Designing a minibinder against a DUF2470 domain-containing protein

The target is a DUF2470 domain-containing protein from Actinomycetes, and the binder is a minibinder of 80 residues. Everything said here about structure and binding, outcomes included, is computed from structure predictions, and none of it has been measured.

Target sequence: MEQEPFTPDVVEAIARHMNDDHAEDSVLIVRALGGQPEATAAVLTGLDADGVDFSVEVEGRTVPVRIPWSRRLTERSQVRVEVVRMYDEARKALGLPPREQNRSH

Starting binder sequence: SRRRRERRFERILERLDRRFERAERARDLRALRRILRELRRARRRAARSGTYRFAWLFDLLYSMVRDYYRRLARRLRRRQ

Computed backbone of the complex, before any changes:
Amino acid sequence: MEQEPFTPDVVEAIARHMNDDHAEDSVLIVRALGGQPEATAAVLTGLDADGVDFSVEVEGRTVPVRIPWSRRLTERSQVRVEVVRMYDEARKALGLPPREQNRSH
Amino acid sequence: SRRRRERRFERILERLDRRFERAERARDLRALRRILRELRRARRRAARSGTYRFAWLFDLLYSMVRDYYRRLARRLRRRQ
Repeated sequence: MEQEPFTPDVVEAIARHMNDDHAEDSVLIVRALGGQPEATAAVLTGLDADGVDFSVEVEGRTVPVRIPWSRRLTERSQVRVEVVRMYDEARKALGLPPREQNRSH
Repeated sequence: SRRRRERRFERILERLDRRFERAERARDLRALRRILRELRRARRRAARSGTYRFAWLFDLLYSMVRDYYRRLARRLRRRQ
């Protein structure tokens, strides 16, 4: 079995932050990158070196969604960078203007 | 310039992340509190300068430090 490069504490901290403070951003991510354009909610349920997992609400159903990182990750600081990159990628894919660097995220 | 500001924020983020790792190993509540204050200041500076990518990166690190701080503080109180 491949080693988990992150502790459960890292996974929990990222999940809590995204689910408490960035739930709407998670919906954009799963709509654009997770193949769920009608998603109405997304809960980050886990992550590992290769990607992130969401539980997605769509049309009254719960659907699991897995989205890979841009590359395999080896340290916890890379998870934070990849989450932010993933959001930026989602906005681009949806045809939304880039978040100007002078706006809140 | 924007590139210069972003490079500065990146260095600050890396330094605070390394300080967090050291404070974790040392179980140092005072160092963790200082790191939290510095992260809040860095987040505000990044937001004011329009570098919102870094404001979010500082917030993410803040959340991790705060979660560890709270767990550590609870453990230390119980040992009294």

The first design carries two mutations in the binder's third helix, glutamate in place of Met64 and phenylalanine in place of Arg71. The parent sequence, meaning the best design so far, is here the starting sequence. The predicted affinity of the double mutant is greatly diminished versus the parent, which is kept. In the parent, Met64 packs against the target's Val10, Ala13, Arg76 and Arg80, while Arg71 forms a salt bridge with the target's Asp9. Glu64 gains a salt bridge with Arg80 but loses the nonpolar packing, and Phe71 finds no lasting partner. A likely reason is that one new charge pair does not repay the lost packing and the lost pair with Asp9, though the two mutations cannot be separated.

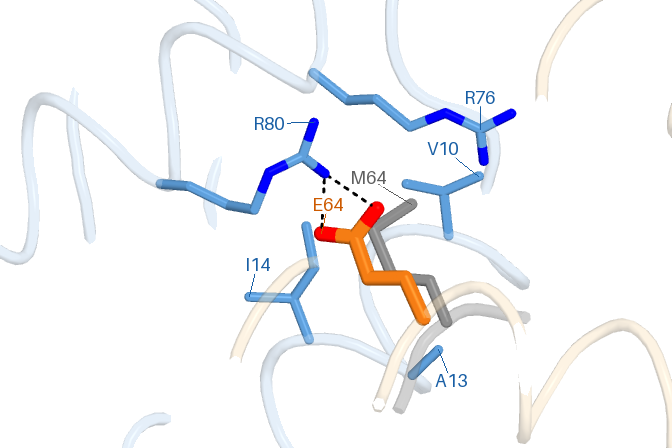
Glutamate in place of the binder's Met64, with the target's Val10, Ala13, Ile14, Arg76 and Arg80; the old side chain is gray, the new one orange and the target's residues blue. Dashes in these pictures mark polar contacts in a single prediction; a bond that most other predictions lack is treated as absent in the text.

The next design combines methionine in place of Trp56 with leucine in place of Met64, both in helix 3. It is predicted to destabilize the complex with the target strongly, and the parent sequence stays as it was. Trp56 hydrogen-bonds to the target's His17 and His22 and packs on Met18, His22, Asp25, Val84 and Tyr87. Met56 keeps only the packing on Val84 and Tyr87. Leu64 touches Ala13, Ile14 and Arg80, and the binder's Arg71 loses its salt bridge with Asp9. The loss probably owes much to methionine, which has neither the aromatic breadth of tryptophan nor its ability to hydrogen-bond, but this design does not isolate it.

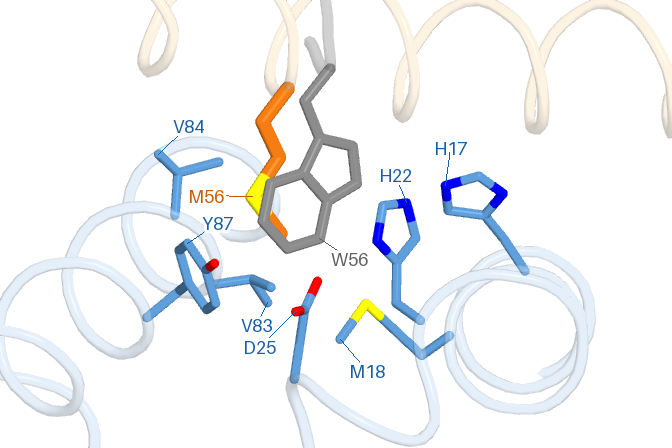
Methionine in place of the binder's Trp56, with the target's His17, Met18, His22, Asp25, Val83, Val84 and Tyr87.

Now a single mutation: proline in place of Leu60, in the middle of helix 3. In this model, the mutation appears to leave the binder much worse at binding the target, so the parent sequence is unchanged. Leu60 packs on the target's His17 and Arg80. For Pro60 the prediction offers no placement that can be trusted, so there are no new contacts to compare. The probable cause is general: proline tends to break or bend a helix, and this helix carries most of the binder's contacts.

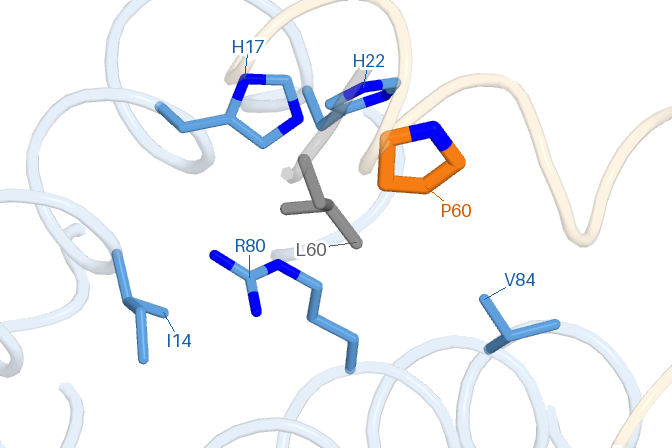
Proline in place of the binder's Leu60, with the target's Ile14, His17, His22, Arg80 and Val84.

The design that follows has serine in place of Thr51, in a loop, and tyrosine in place of Met64. Its predicted affinity is much diminished versus the parent sequence, which is retained. Thr51 has no lasting contact with the target, whereas Met64 packs on Val10, Ala13, Arg76 and Arg80. Neither new residue is placed reliably. Tyrosine is bulkier than methionine and carries a polar hydroxyl, so it may suit this mostly nonpolar spot poorly, but without a dependable placement that remains a guess.

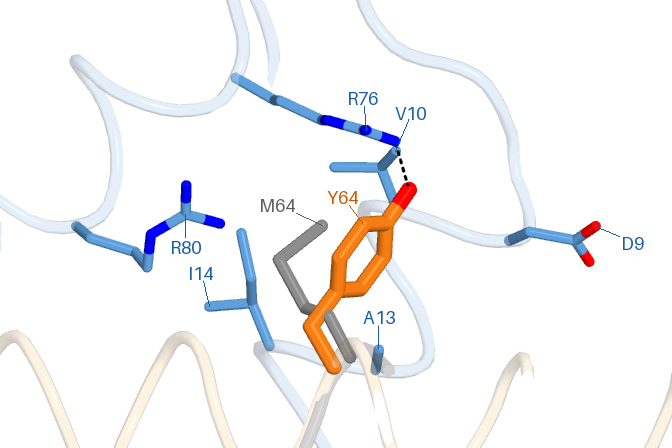
Tyrosine in place of the binder's Met64, with the target's Asp9, Val10, Ala13, Ile14, Arg76 and Arg80.

Next come leucine in place of Thr51 and glutamate in place of Leu60. Together they are predicted to destabilize the complex strongly, and the parent sequence stands. Thr51 again starts without a target contact, and Leu60 starts packed on the target's His17 and Arg80. The model settles on no position for either replacement. Glu60 puts a charge where a nonpolar side chain was packing, which may be part of the trouble. Yet Arg80 is close enough that one might have hoped for a salt bridge, and the contacts do not show why none forms.

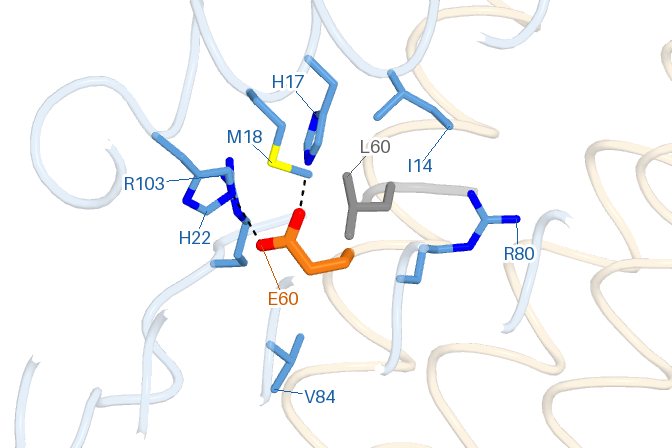
Glutamate in place of the binder's Leu60, with the target's Ile14, His17, Met18, His22, Arg80, Val84 and Arg103.

Another pair in helix 3 is glutamine in place of Leu57 and leucine in place of Met64. In this model, the pair appears to leave the binder worse at binding the target, and the parent sequence is kept. Leu57 packs on the target's Arg80, Val81 and Val84, while Gln57 reaches only Arg80. Leu64 packs on Ala13, Ile14 and Arg76. Elsewhere, Trp56 loses its hydrogen bond to His17 and Leu61 its packing on Arg80. The likeliest reading is that a polar amide is a poor partner for the two valines.

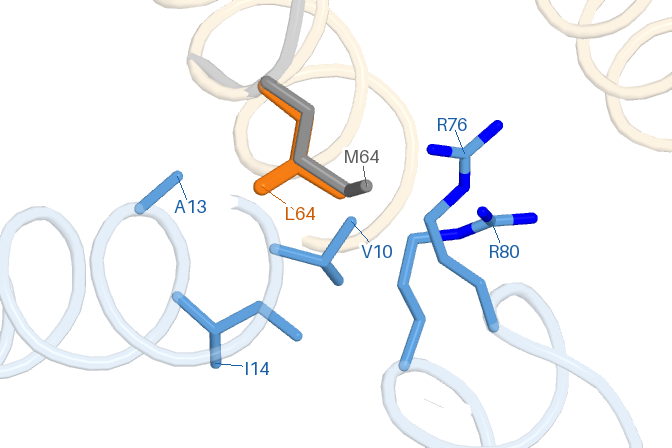
Leucine in place of the binder's Met64, with the target's Val10, Ala13, Ile14, Arg76 and Arg80.

Leucine in place of Met64 appears again, this time with glycine in place of the neighbouring Ser63. The predicted affinity is improved over the parent sequence, so this design becomes the new parent. Ser63 hydrogen-bonds to the target's His17 and packs on it; Gly63 scarcely meets it. Leu64 packs on Arg76. Meanwhile the binder's Asp59 gains hydrogen bonds to His17, through both backbone and side chain, and another to His22, although Trp56 loses its bond to His17 and Leu60 its packing there. The gain may come from Asp59 taking over the histidines, but the two mutations share the credit.

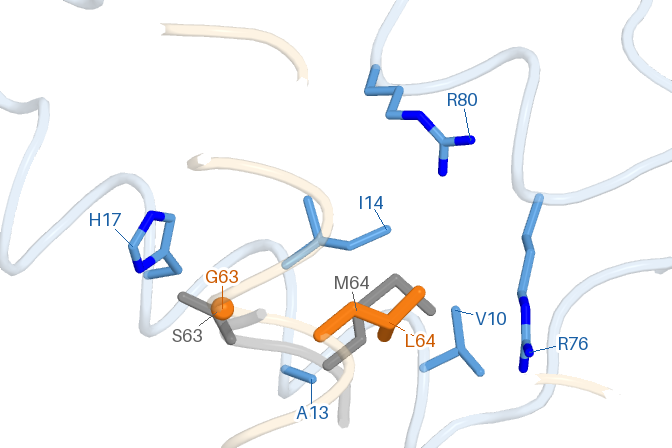
Leucine in place of the binder's Met64 and glycine in place of Ser63, with the target's Val10, Ala13, Ile14, His17, Arg76 and Arg80.

A single mutation then tests that aspartate: methionine in place of Asp59. It is predicted to destabilize the complex strongly, and the parent sequence carries on. Asp59 hydrogen-bonds to the target's His17 and His22. Met59 has no reliable placement, and its side chain has no charge and is poorly suited to hydrogen bonding. Since nothing else changes, the loss belongs to this position, and the histidines' missing polar partner is the natural explanation.

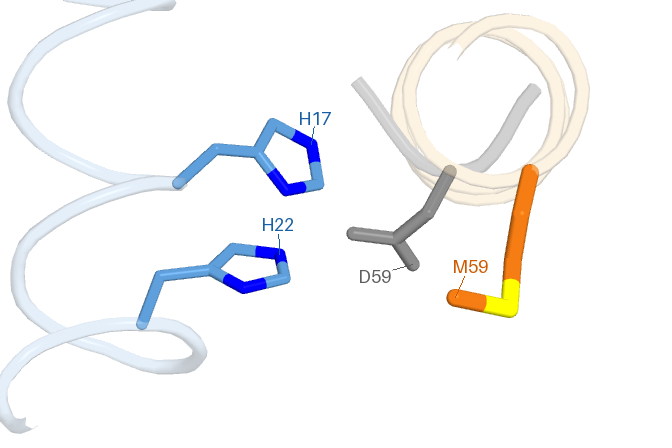
Methionine in place of the binder's Asp59, with the target's His17 and His22.

The following design has phenylalanine in place of Leu61 and glutamate in place of Leu64. In this model, it appears to leave the binder much worse at binding the target, so the parent sequence remains. Phe61 packs on the target's Arg80 just as Leu61 did. Glu64 still packs on Arg76 and adds salt bridges with Arg76 and Arg80. Even so, hydrogen bonds disappear nearby: Trp56 to His22, and Asp59 and the binder's Arg66 to His17. It seems that charge pairing at position 64 does not offset what is lost around it, though Phe61 may contribute.

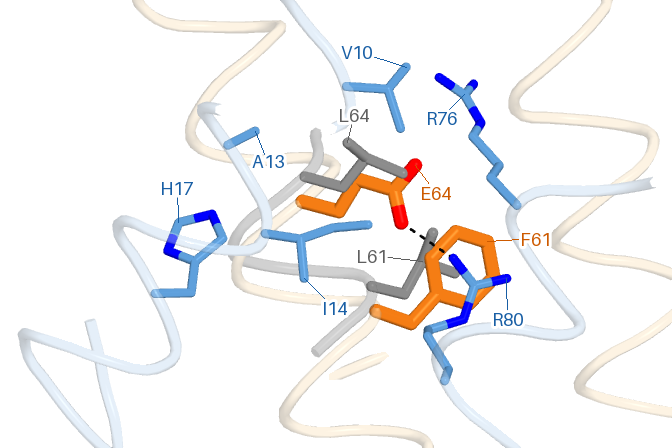
Glutamate in place of the binder's Leu64 and phenylalanine in place of Leu61, with the target's Val10, Ala13, Ile14, His17, Arg76 and Arg80.

Here tryptophan takes the place of Phe20, in helix 1, and lysine the place of Arg71, in helix 3. The predicted affinity is much diminished versus the parent sequence, which is retained. Phe20 packs on the target's Arg76, and Arg71 both packs on Asp9 and forms a salt bridge with it. Neither replacement is placed dependably. Lysine keeps the positive charge and tryptophan the aromatic character, so simple chemistry does not explain so large a loss, and neither mutation can be singled out.

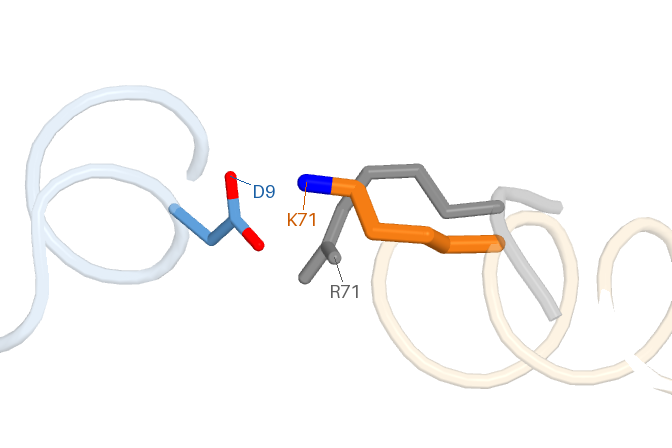
Lysine in place of the binder's Arg71, with the target's Asp9.

Position 57 returns with glutamate in place of Leu57, alongside valine in place of Arg2, near the start of helix 1. The pair is predicted to destabilize the complex strongly, and the parent sequence is unchanged. Position 2 has no lasting target contact before or after. Glu57 gains a salt bridge with the target's Arg80 and still packs on Arg80 and Val84, but it loses Val81, and Leu60 loses Val83. Leu64 picks up Ala13 and Ile14 without rescuing the design. A charge set beside valines is a plausible cause, despite the pairing with Arg80.

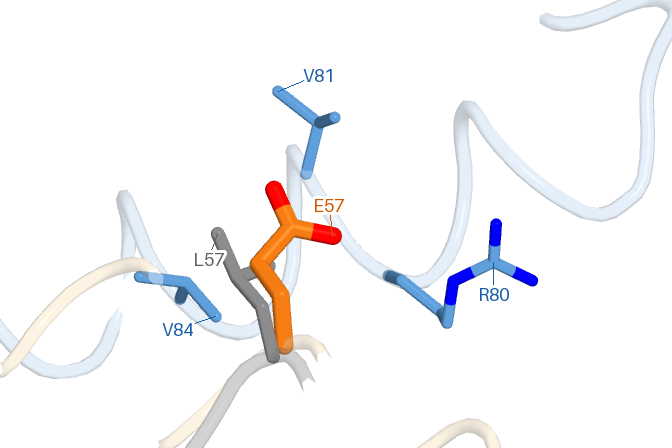
Glutamate in place of the binder's Leu57, with the target's Arg80, Val81 and Val84.

Another double mutant puts lysine in place of Arg2 and tyrosine in place of Arg71. In this model, it appears to leave the binder much worse at binding the target, and the parent sequence is kept. Arg2 touches nothing on the target, while Arg71 pairs with Asp9. Neither new residue has a trustworthy placement. Tyrosine lacks the positive charge that pairs with Asp9, which probably matters, although the change at position 2 came along with it.

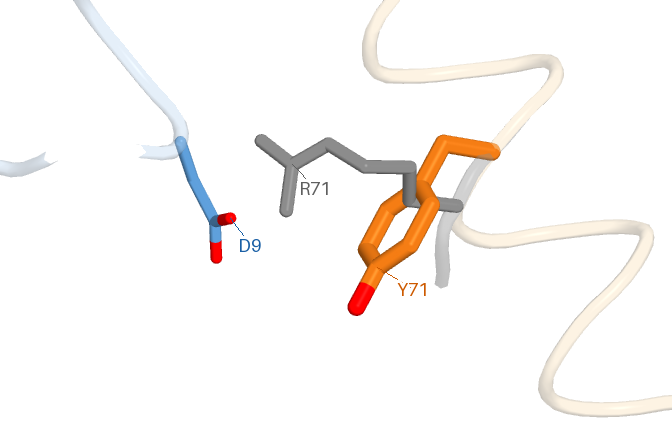
Tyrosine in place of the binder's Arg71, with the target's Asp9.

The next mutation stands alone: tryptophan in place of Tyr62, in helix 3. The predicted affinity is improved over the parent sequence, and this design becomes the new parent. Tyr62 makes no lasting contact with the target, whereas Trp62 packs on His17. Arg66 gives up its hydrogen bond to the same histidine. The larger aromatic surface of tryptophan probably accounts for the gain, which here belongs to a single change.

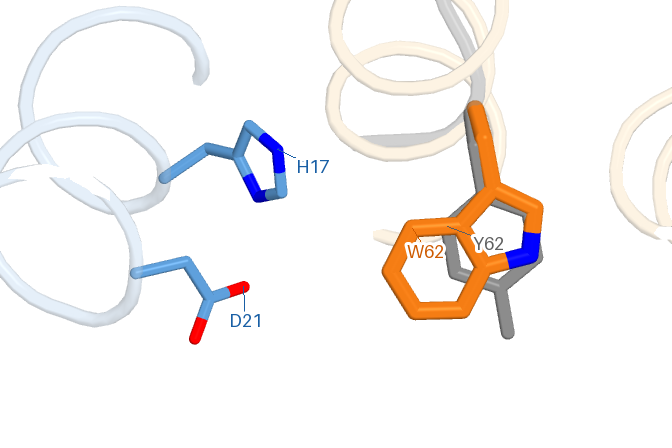
Tryptophan in place of the binder's Tyr62, with the target's His17 and Asp21.

Valine in place of Leu64 is also made alone. It is predicted to destabilize the complex, by a plain rather than a large margin, and the parent sequence stays. Leu64 now packs on the target's Val10 and Arg76; Val64 makes only slight contact with Ala13 and Ile14. Valine is nonpolar too, so size is the likely difference: the shorter side chain fills less of the space.

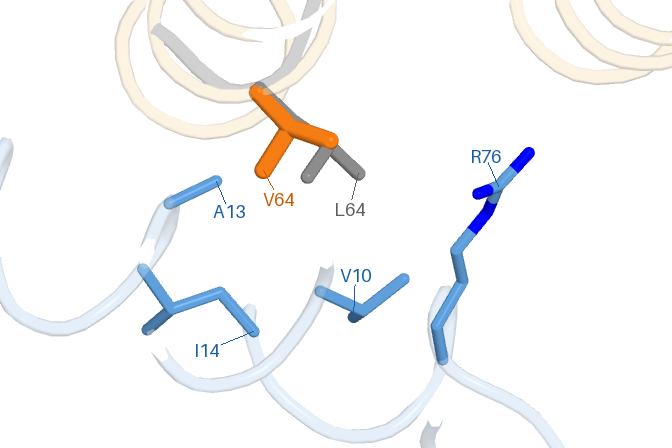
Valine in place of the binder's Leu64, with the target's Val10, Ala13, Ile14 and Arg76.

This design has aspartate in place of Glu14, in helix 1, and glycine in place of Asp67, in helix 3. In this model, it appears to leave the binder no better or worse at binding the target, and the parent sequence is not replaced. Position 14 has no lasting target contact either way. Asp67 packs on Ala13 and forms a salt bridge with the target's Arg16, while Gly67 keeps only a faint touch on Ala13. Arg71 gains a hydrogen bond to the backbone of Asp9, which may make up for the lost salt bridge.

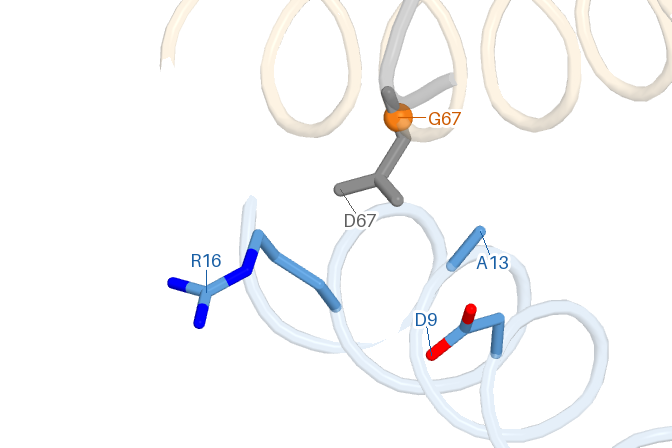
Glycine in place of the binder's Asp67, with the target's Asp9, Ala13 and Arg16.

Two charge reversals come together: glutamate in place of Arg43, in helix 2, and glutamate in place of Arg70, in helix 3. The predicted affinity is improved over the parent sequence, so this design takes its place. Neither arginine has a lasting target contact. Glu70 forms a salt bridge with the target's Arg16, and Glu43 lies at the edge of Arg103. Some neighbours fare less well, with Arg66 now near Arg16, Asp59 near Asp21, and Arg71 no longer packed on Asp9. The new pair with Arg16 is the clearest candidate for the gain, but Glu43 may share in it.

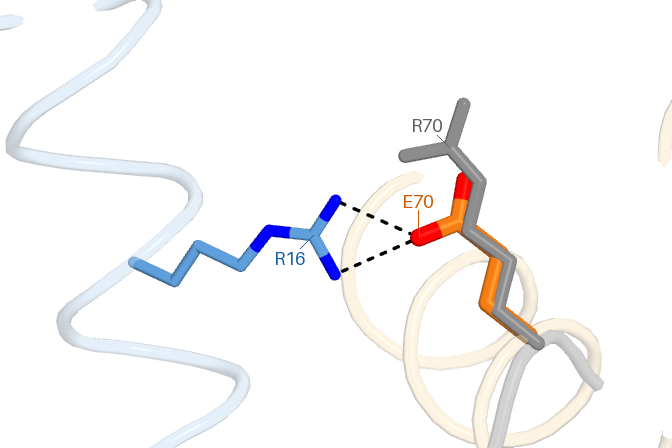
Glutamate in place of the binder's Arg70, with the target's Arg16.

This last parent sequence is the best design overall, and it is predicted to bind far better than the starting one. It differs by glutamate at 43 and 70, tryptophan at 62, glycine at 63 and leucine at 64.

Best binder sequence: SRRRRERRFERILERLDRRFERAERARDLRALRRILRELRRAERRAARSGTYRFAWLFDLLWGLVRDYYERLARRLRRRQ

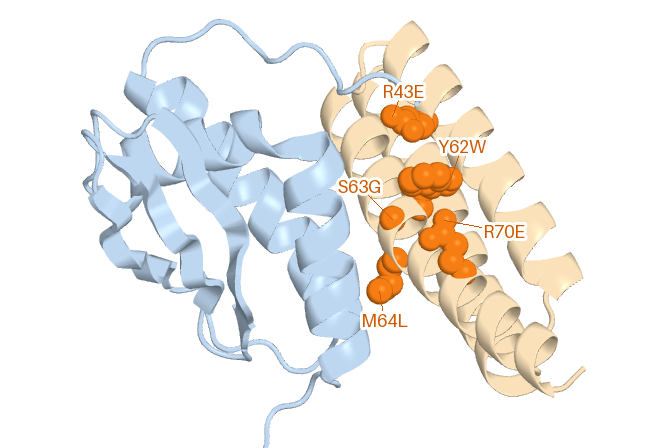
The whole complex, with the target in pale blue, the binder in pale orange and the side chains that differ from the start shown as orange spheres.

What the predictions favor is a third helix with a nonpolar stripe flanked by well-placed charges. Leucine suits positions 57 and 60, beside the target's Arg80 and valines; polar or charged replacements at 57 and glutamate or proline at 60 all fare worse, though only proline was tried alone. Position 64 favors leucine: valine alone is worse, and glutamate and tyrosine fail in company. Leucine there is no guarantee, since it also appears in designs that lose.

Around His17 and His22, the predictions favor aspartate at 59 and tryptophan at 62, each supported by a single mutation. Tryptophan at 56 also looks valuable, though its replacement was never isolated. For the target's charged residues, the favored partners are arginine at 71 for Asp9, where every substitute was tried in company and did much worse, and glutamate at 70 for Arg16. Aspartate at 67 also pairs with Arg16 but seems dispensable. The main things to avoid are a break in the third helix and a charge placed in the nonpolar stripe, even where it can find a salt bridge.